Side-chain swaps in a nanobody against a DUF5615 protein

The target was a DUF5615 domain-containing protein from Acidobacteriota: MRLLLDECVPKRLKQELLGHETKTVQDMGWAGITNGALLRLADGQFDALLTVDQGIEYQQNLSGLRIGVVVMRAPSNDVDDLRPLLPDVEQALAQVRPGEIAHV

The starting binder was this nanobody, numbered sequentially: QVQLVESGGGLVQAGDSLRLACAASGITFSRYWMGWFRQAPGKEREYIARISRNGRSTYYADSVKGRYTISRDNAKNTAYLQMNSLKPEDTANYYCAAQRIVIDGGSEENVDYWGQGTQVTVSS

Co-folded model of the target and the binder:
């Protein structure tokens, strides 16, 4: 699927998500924008956003969007803390529907 | 073998409180979101509360918000549901659930393990 990695997700995780067409917010030139603006830009271009921003569920109404969101809840944003979640991330990506937020 | 064992159900009067417990074994408890569902006679099972792995994030259905509190003790591998100001419409079988992945607006489809249920009956 077309997967967007949020700004704070370590870029190195792209190599570990090989079943997807994965780009970062930085690759797209979208760094520094709000979550609402990011979701509107990504909608229609990406199938899912992978993020570490645990506040996104309280900030955004995803009704009507086609993009799904997967939130990683790890002890830190370090790649070594996020990597163990990747099997659950892959399962969440397969299950999340348009406009839904999944937590792993 | 994985087990989720609910306890604390029973017969109470309207306005009373109950505390349910869900003791988990056979899993690494701290890796699971814990949740509670209930099913009243003739109704669909309702997702009423969930709590994140570290206990910092909670969700409550509108039907119980403000009256119920979910909590967990990872050292004891136990989740709890404190139910206050109980009403006759809270009468149901209450089920503990464990999930690796939680989807907002969630459903039974993402539950990895279920408890057997504990009955709560609230009389007027």
């Amino acid at each position: 699927m077309r997967l967007l990695l949020d700004e704070c997700v370590p870029k190195r995780l792209k190599q570990e998500l090989l079943g997807h067409e994965t780009k970062t917010v930085q690759d797209m030139g979208w760094a520094g924008i709000t979550n609402g603006a990011l979701l509107r830009l990504a909608d229609g271009q990406f199938d899912a956003l992978l993020t570490v921003d645990q506040g996104i569920e309280y900030q955004q109404n995803l009704s009507g969007l086609r993009i799904g969101v997967v939130v990683m809840r790890a002890p830190s944003n370090d790649v070594d803390d996020l990597r163990p979640l990747l099997p659950d991330v892959e399962q969440a990506l397969a299950q999340v529907r348009p406009g839904e937020i999944a937590h792993v | 073998q994985v087990q989720l064992v609910e306890s604390g159900g029973g017969l109470v009067q309207a306005g009373d409180s109950l505390r349910l417990a869900c003791a988990a074994s056979g899993i690494t408890f701290s890796r699971y979101w814990m949740g509670w569902f209930r099913q009243a006679p003739g109704k669909e099972r309702e997702y009423i509360a969930r709590i994140s792995r570290n206990g910092r994030s909670t969700y409550y259905a509108d039907s119980v918000k403000g009256r119920y509190t979910i909590s967990r003790d990872n050292a004891k591998n136990t989740a709890y549901l404190q139910m206050n100001s109980l009403k006759p419409e809270d009468t149901a079988n209450y089920y503990c659930a464990a999930q690796r992945i939680v989807i907002d607006g969630g459903s039974e489809e993402n539950v990895d393990y279920w408890g057997q249920g504990t009955q709560v009956t609230v009389s007027s």

All structures and binding outcomes here were predicted by computer, and none was measured in an experiment.

Round 1 tried V102I+N110H in CDR3, and predicted binding was reduced. Binder Ile102 kept the backbone hydrogen bond with target His103, and binder His110 still hydrogen-bonded to target Gln95. However, binder Asp104 lost its hydrogen bond to target His103 and now lay near target Glu100 rather than Glu57, which may explain the decline.

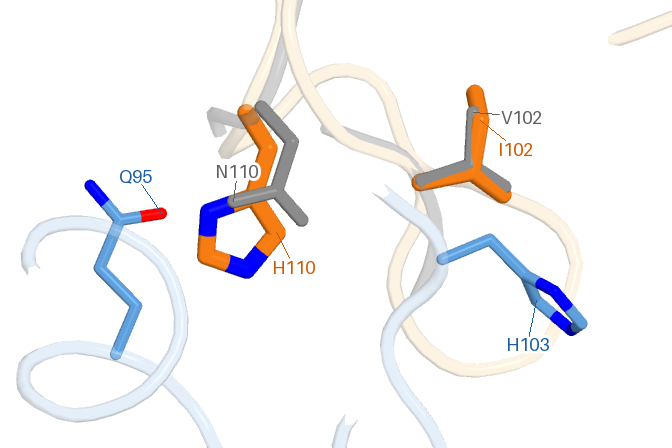
V102I+N110H beside target Gln95 and His103, with old side chains gray, new ones orange and target residues blue. Here and below, any dashes link polar atoms that lie close in one sampled model; the description keeps to bonds found in a majority of the models.

Round 2, R100S+D104G, greatly decreased predicted affinity. Binder Arg100 had formed a salt bridge with Asp88 on a target helix, while binder Asp104 had hydrogen-bonded to target His103 and the backbone of target Ile101. The variant could not be placed reliably, and either side chain might have been missed.

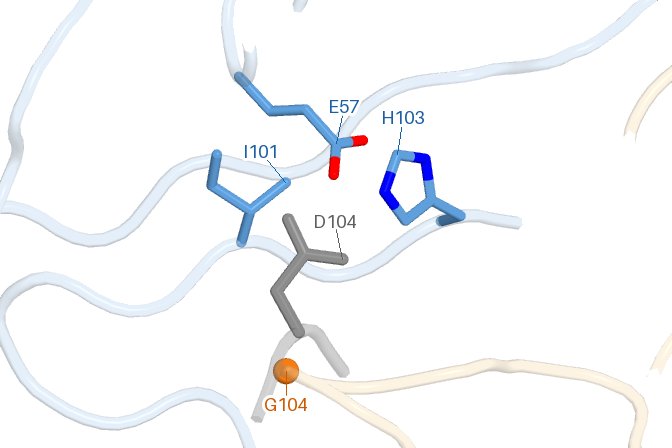
D104G with target Glu57, Ile101 and His103.

With I101E+I103S in round 3, the nanobody was predicted to bind far worse. Binder Ile101 had rested against target Asp88, Gln91, Ala92 and Val104, and binder Ile103 against target Gln95, Glu100 and Ala102. No dependable complex emerged. Polar replacements probably sacrificed nonpolar packing, and glutamate may also have been repelled by target Asp88.

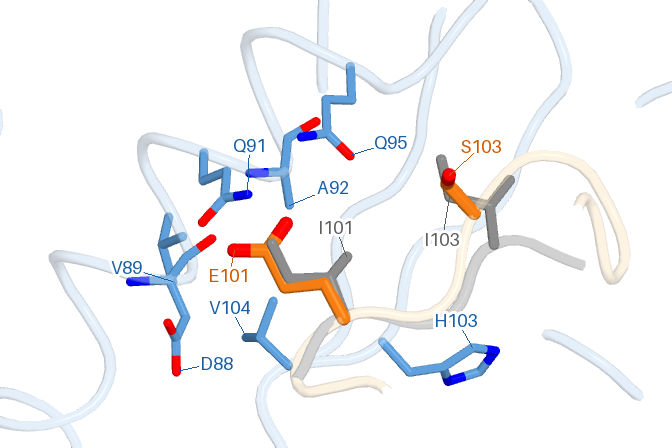
I101E+I103S overlaid on the earlier pose, with target Asp88, Gln91, Ala92, Gln95 and Val104.

Round 4 combined R53N+S57T+I101F+V102L, and predicted binding was sharply reduced. In CDR2, binder Arg53 had hydrogen-bonded to the backbone of target Arg73 and Val104, which a shorter asparagine might not reach. With CDR3 also altered and the placement uncertain, no single swap could be blamed.

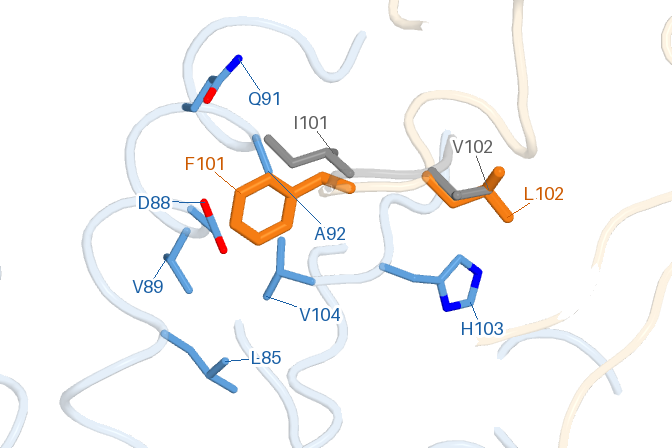
I101F+V102L overlaid on the earlier pose, with target Asp88, Gln91, Ala92, His103 and Val104.

In round 5, R100Q+I101Y caused a large decrease in predicted affinity. Neutral glutamine could not preserve the salt bridge to target Asp88. The modelled complex was too uncertain to show how the tyrosine fitted.

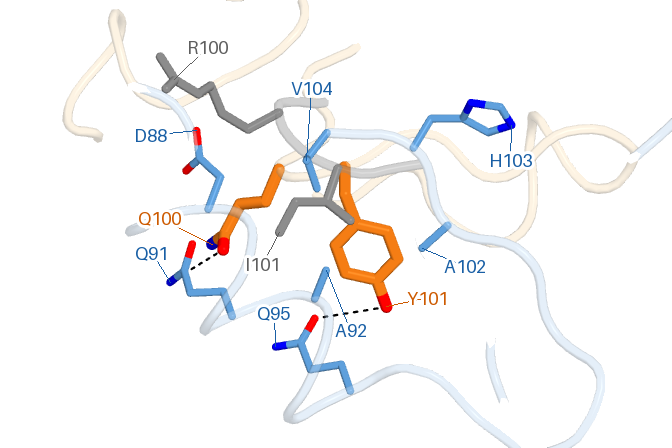
R100Q+I101Y with target Asp88, Gln91, Ala92 and Val104.

The round 6 variant, R100F+N110F, was predicted to bind much worse. Phenylalanine could supply neither the charge that had paired with target Asp88 nor the side-chain hydrogen bond to target Gln95. Those losses were a plausible cause, though no reliable pose was available to check.

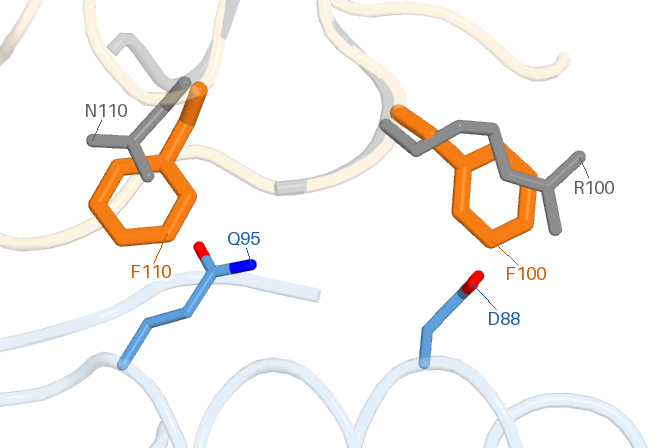
R100F+N110F overlaid on the earlier pose, with target Asp88 and Gln95.

Round 7 introduced R100N+D104S, and predicted affinity decreased. The binder's position was again unresolved. Both replacements were polar but shorter and uncharged, suggesting that polarity alone was not enough opposite target Asp88 and His103.

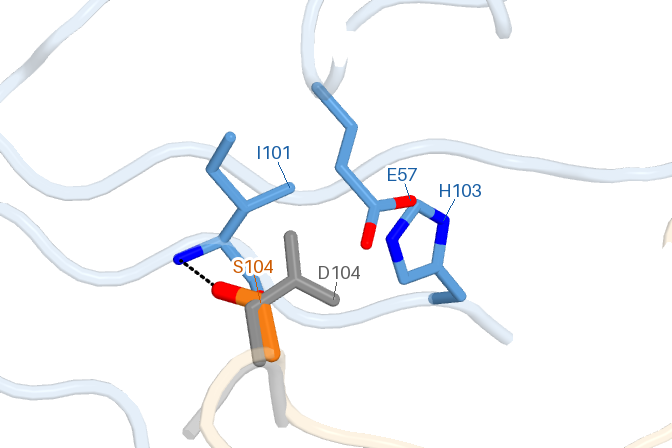
D104S with target Glu57, Ile101 and His103.

After V102I+D104R in round 8, predicted binding was greatly reduced. Binder Asp104 had sat near the like charge of target Glu57, so arginine might have seemed a better match. Yet no convincing pose was found, perhaps because its bulk or charge disturbed the loop's backbone pairing with the target strand.

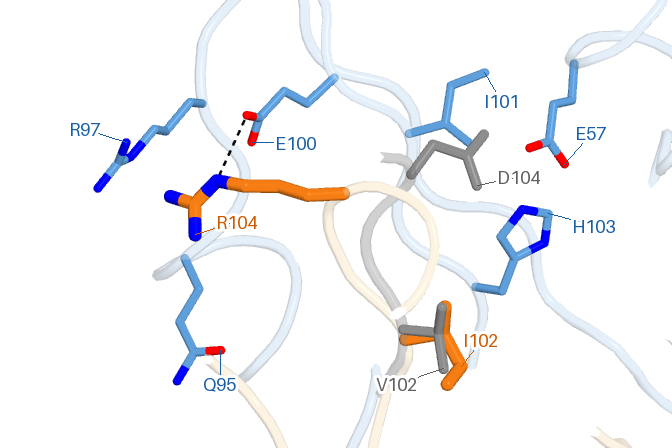
V102I+D104R with target Glu57, Glu100, Ile101 and His103.

Round 9, W33Y+N54D, left predicted binding essentially unchanged. In CDR1, binder Trp33 had packed against target Arg73 and His103, which the smaller tyrosine only grazed. Meanwhile, binder Asp54 gained a salt bridge to target Arg73. Gain and loss may have cancelled, and neither swap was kept.

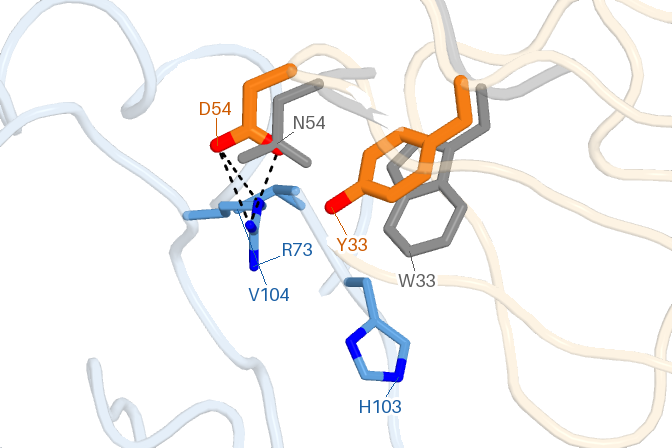
W33Y+N54D with target Arg73, His103 and Val104.

Round 10 brought W33H+R53W+S57I+I101L, and predicted affinity decreased steeply. The swaps shrank the ring against target His103, removed the arginine that bonded to the target backbone, and reshaped a side chain facing the helix. Without a trustworthy pose, their effects could not be separated.

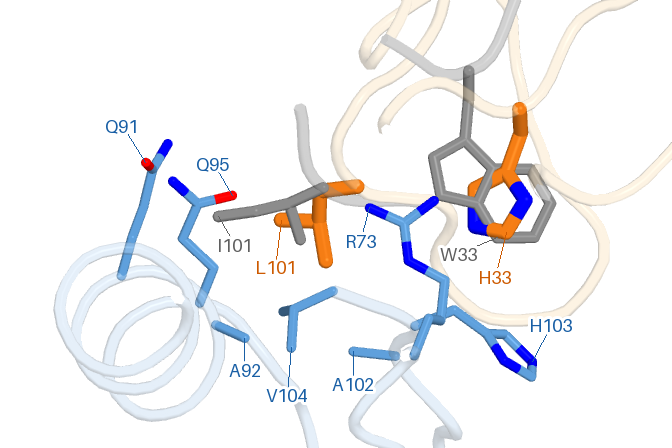
W33H+I101L with target Arg73, Gln91, Ala92, His103 and Val104.

With I103V+E109Y in round 11, predicted binding was about the same. Binder Val103 still touched target Glu100 and Ala102 but no longer Gln95. Binder Tyr109 packed against target Arg97 and Glu100 and hydrogen-bonded to the latter, possibly compensating. The starting nanobody remained the best design so far.

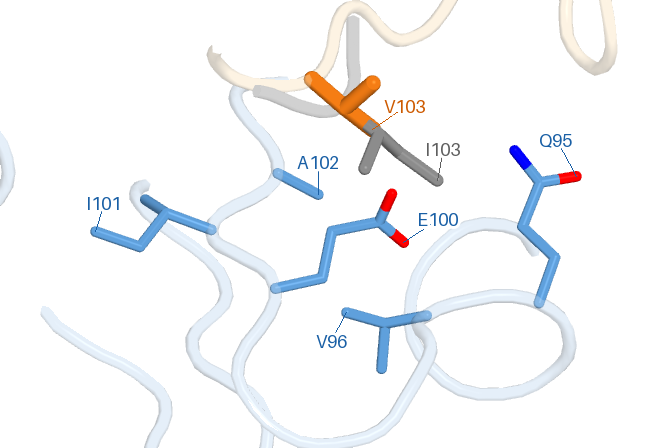
I103V with target Gln95, Glu100 and Ala102.

Round 12 tried T28D+G106R, and predicted affinity increased. Where glycine had made no lasting contact, binder Arg106 formed a salt bridge with target Glu100, hydrogen-bonded to the backbone of target Gln95, and lay against target Arg97 despite their like charges. Binder position 28 in CDR1 had no stable contact before or after, so the arginine was the likelier contributor, although it was not tested alone. Both swaps were carried forward.

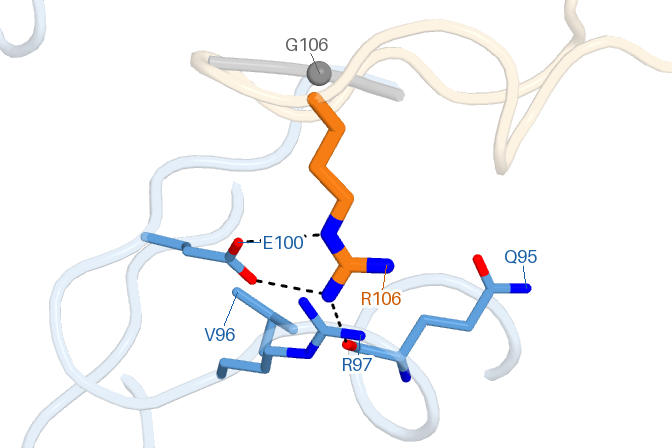
G106R with target Gln95, Arg97 and Glu100.

In round 13, S57N+R100L was predicted to bind worse than the new best design so far. Binder Asn57 preserved a hydrogen bond to target Arg73, but binder Leu100 offered target Asp88 only packing in place of a salt bridge. Binder Arg53 took over that charge pairing and gave up its hydrogen bonds to the target backbone, apparently a poor trade.

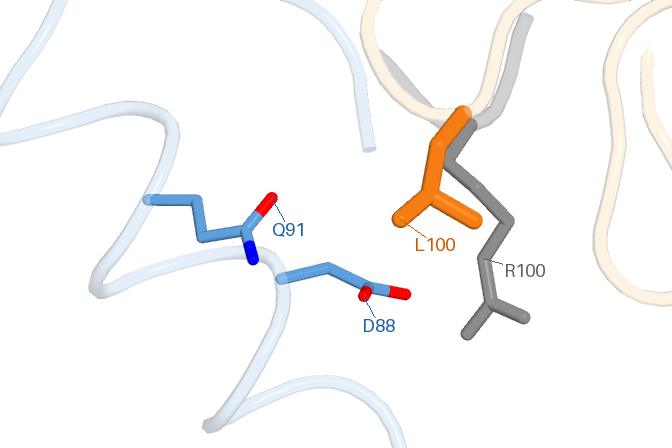
R100L with target Asp88 and Gln91.

Round 14 paired N54D+I101Y, and predicted binding was improved. Binder Asp54 again formed a salt bridge with target Arg73, while binder Tyr101 covered target Gln91, Ala92 and Val104, as isoleucine had. The gain came despite lost hydrogen bonds from binder Ser57 and Asn110, and both swaps were kept. Tyrosine's acceptability here suggested that losing binder Arg100 had been the main problem in round 5.

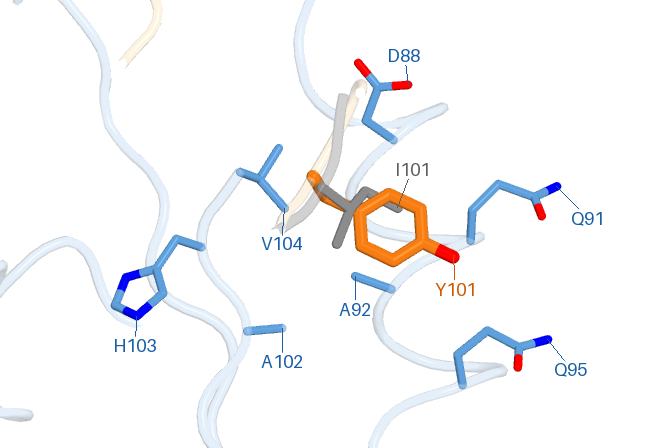
I101Y with target Gln91, Ala92 and Val104.

Round 15, W33T+R106D, strongly decreased predicted affinity. Threonine removed the broad ring that had rested on target His103 and Val104, and aspartate put a negative charge where arginine had paired with target Glu100. Either could have hurt, but the complex could not be modelled with confidence.

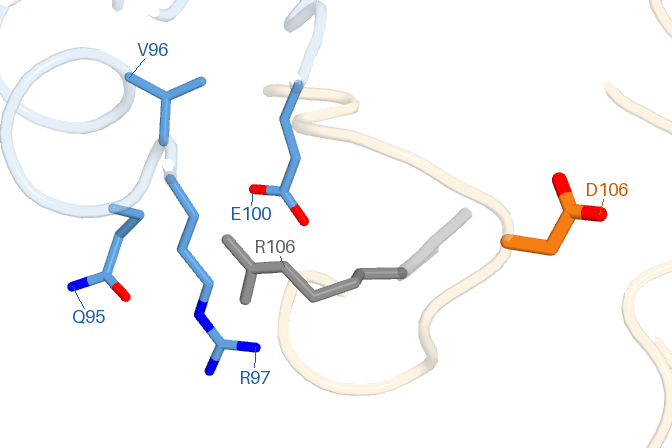
R106D overlaid on the earlier pose, with target Gln95, Arg97 and Glu100.

With Y101W+D104R in round 16, the nanobody was predicted to bind far worse. Binder Trp101 touched more of the helix and hydrogen-bonded to target Gln91, while binder Arg104 gained a salt bridge with target Glu57. These attractive contacts did not explain the result. One possible cost was the lost hydrogen bond between binder position 104 and target His103.

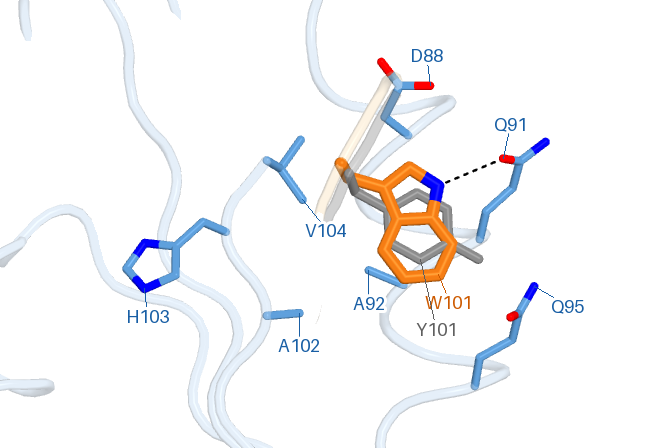
Y101W with target Asp88, Gln91, Ala92, Gln95 and Val104.

In round 17, T58L+N110T increased predicted affinity. Binder Thr58 in CDR2 had only brushed target Tyr58, and neither new residue touched the target consistently, so the contacts offered no explanation. Both swaps joined the best design so far.

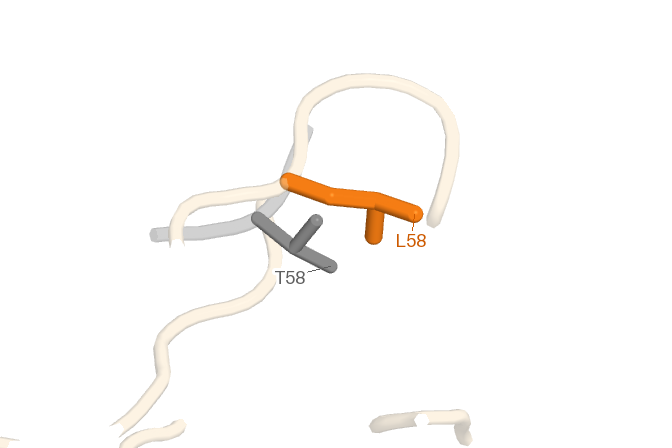
T58L, with no target residue near enough to draw.

Round 18 combined R56G+V102Y+D104E+S107P, and the variant was predicted to bind better. Removing binder Arg56 probably relieved repulsion from target Arg73. Binder Tyr102 kept the backbone hydrogen bond with target His103 and added packing against it. Binder Glu104 retained aspartate's hydrogen bonds, and its longer side chain also lay against target Ile101 and the like-charged Glu57. Binder Pro107 made no lasting contact. All four swaps were kept, their separate contributions unknown.

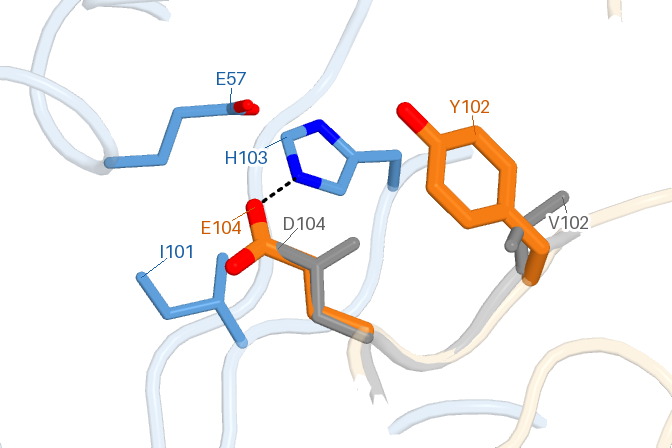
V102Y+D104E with target Glu57, Ile101 and His103.

Round 19 tried Y101L+R106E, and predicted binding was reduced. Binder Leu101 touched the same target residues as tyrosine. Binder Glu106 gained a salt bridge with target Arg97, but it faced the like charge of target Glu100 and lost the hydrogen bond to the backbone of target Gln95. That exchange was the more visible cost, though leucine may have contributed. Neither swap was kept.

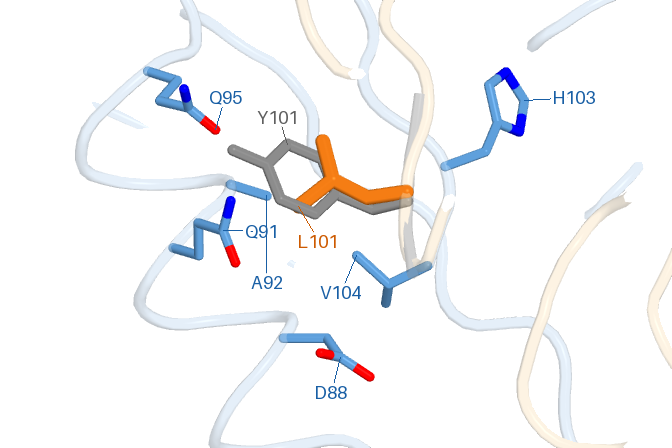
Y101L with target Gln91, Ala92 and Val104.

The best design overall came from round 18 and carried T28D+N54D+R56G+T58L+I101Y+V102Y+D104E+G106R+S107P+N110T. It was predicted to bind far better than the starting nanobody, with a confidently modelled interface.

Its sequence was: QVQLVESGGGLVQAGDSLRLACAASGIDFSRYWMGWFRQAPGKEREYIARISRDGGSLYYADSVKGRYTISRDNAKNTAYLQMNSLKPEDTANYYCAAQRYYIEGRPEETVDYWGQGTQVTVSS

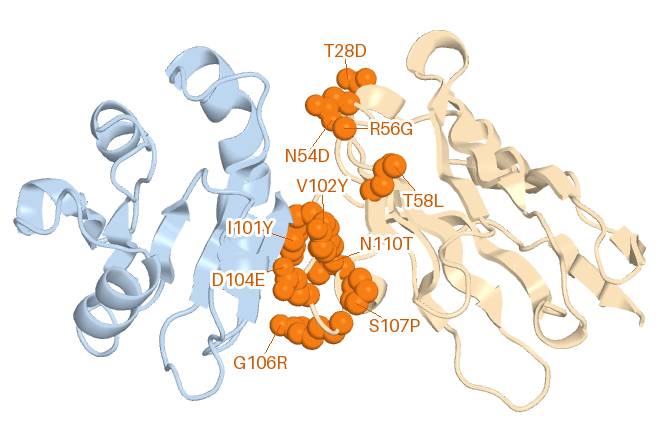
The whole final complex, with the target pale blue, the binder pale orange and side chains that differ from the start as orange spheres.

Because swaps always came in groups, the preferences at individual positions remained inferences. The predictions favored a CDR3 whose positions 102 and 104 paired backbone to backbone with target His103 and Ile101. The best combination had tyrosine at binder 101 against the helix, tyrosine at 102 against target His103, a branched nonpolar residue at binder 103, and an acidic hydrogen-bond acceptor at binder 104. On either side, binder Arg100 and Arg106 formed salt bridges with target Asp88 and Glu100, respectively. Outside CDR3, the predictions favored a large aromatic ring at binder 33, arginine at 53 to reach the target backbone, and aspartate at 54 with no positive charge at 56 to suit target Arg73.

They disfavored designs that replaced binder Arg100, made binder 106 acidic, put glycine, serine or arginine at binder 104, or exchanged the packing side chains at binder 101 and 103 for charged or small polar ones.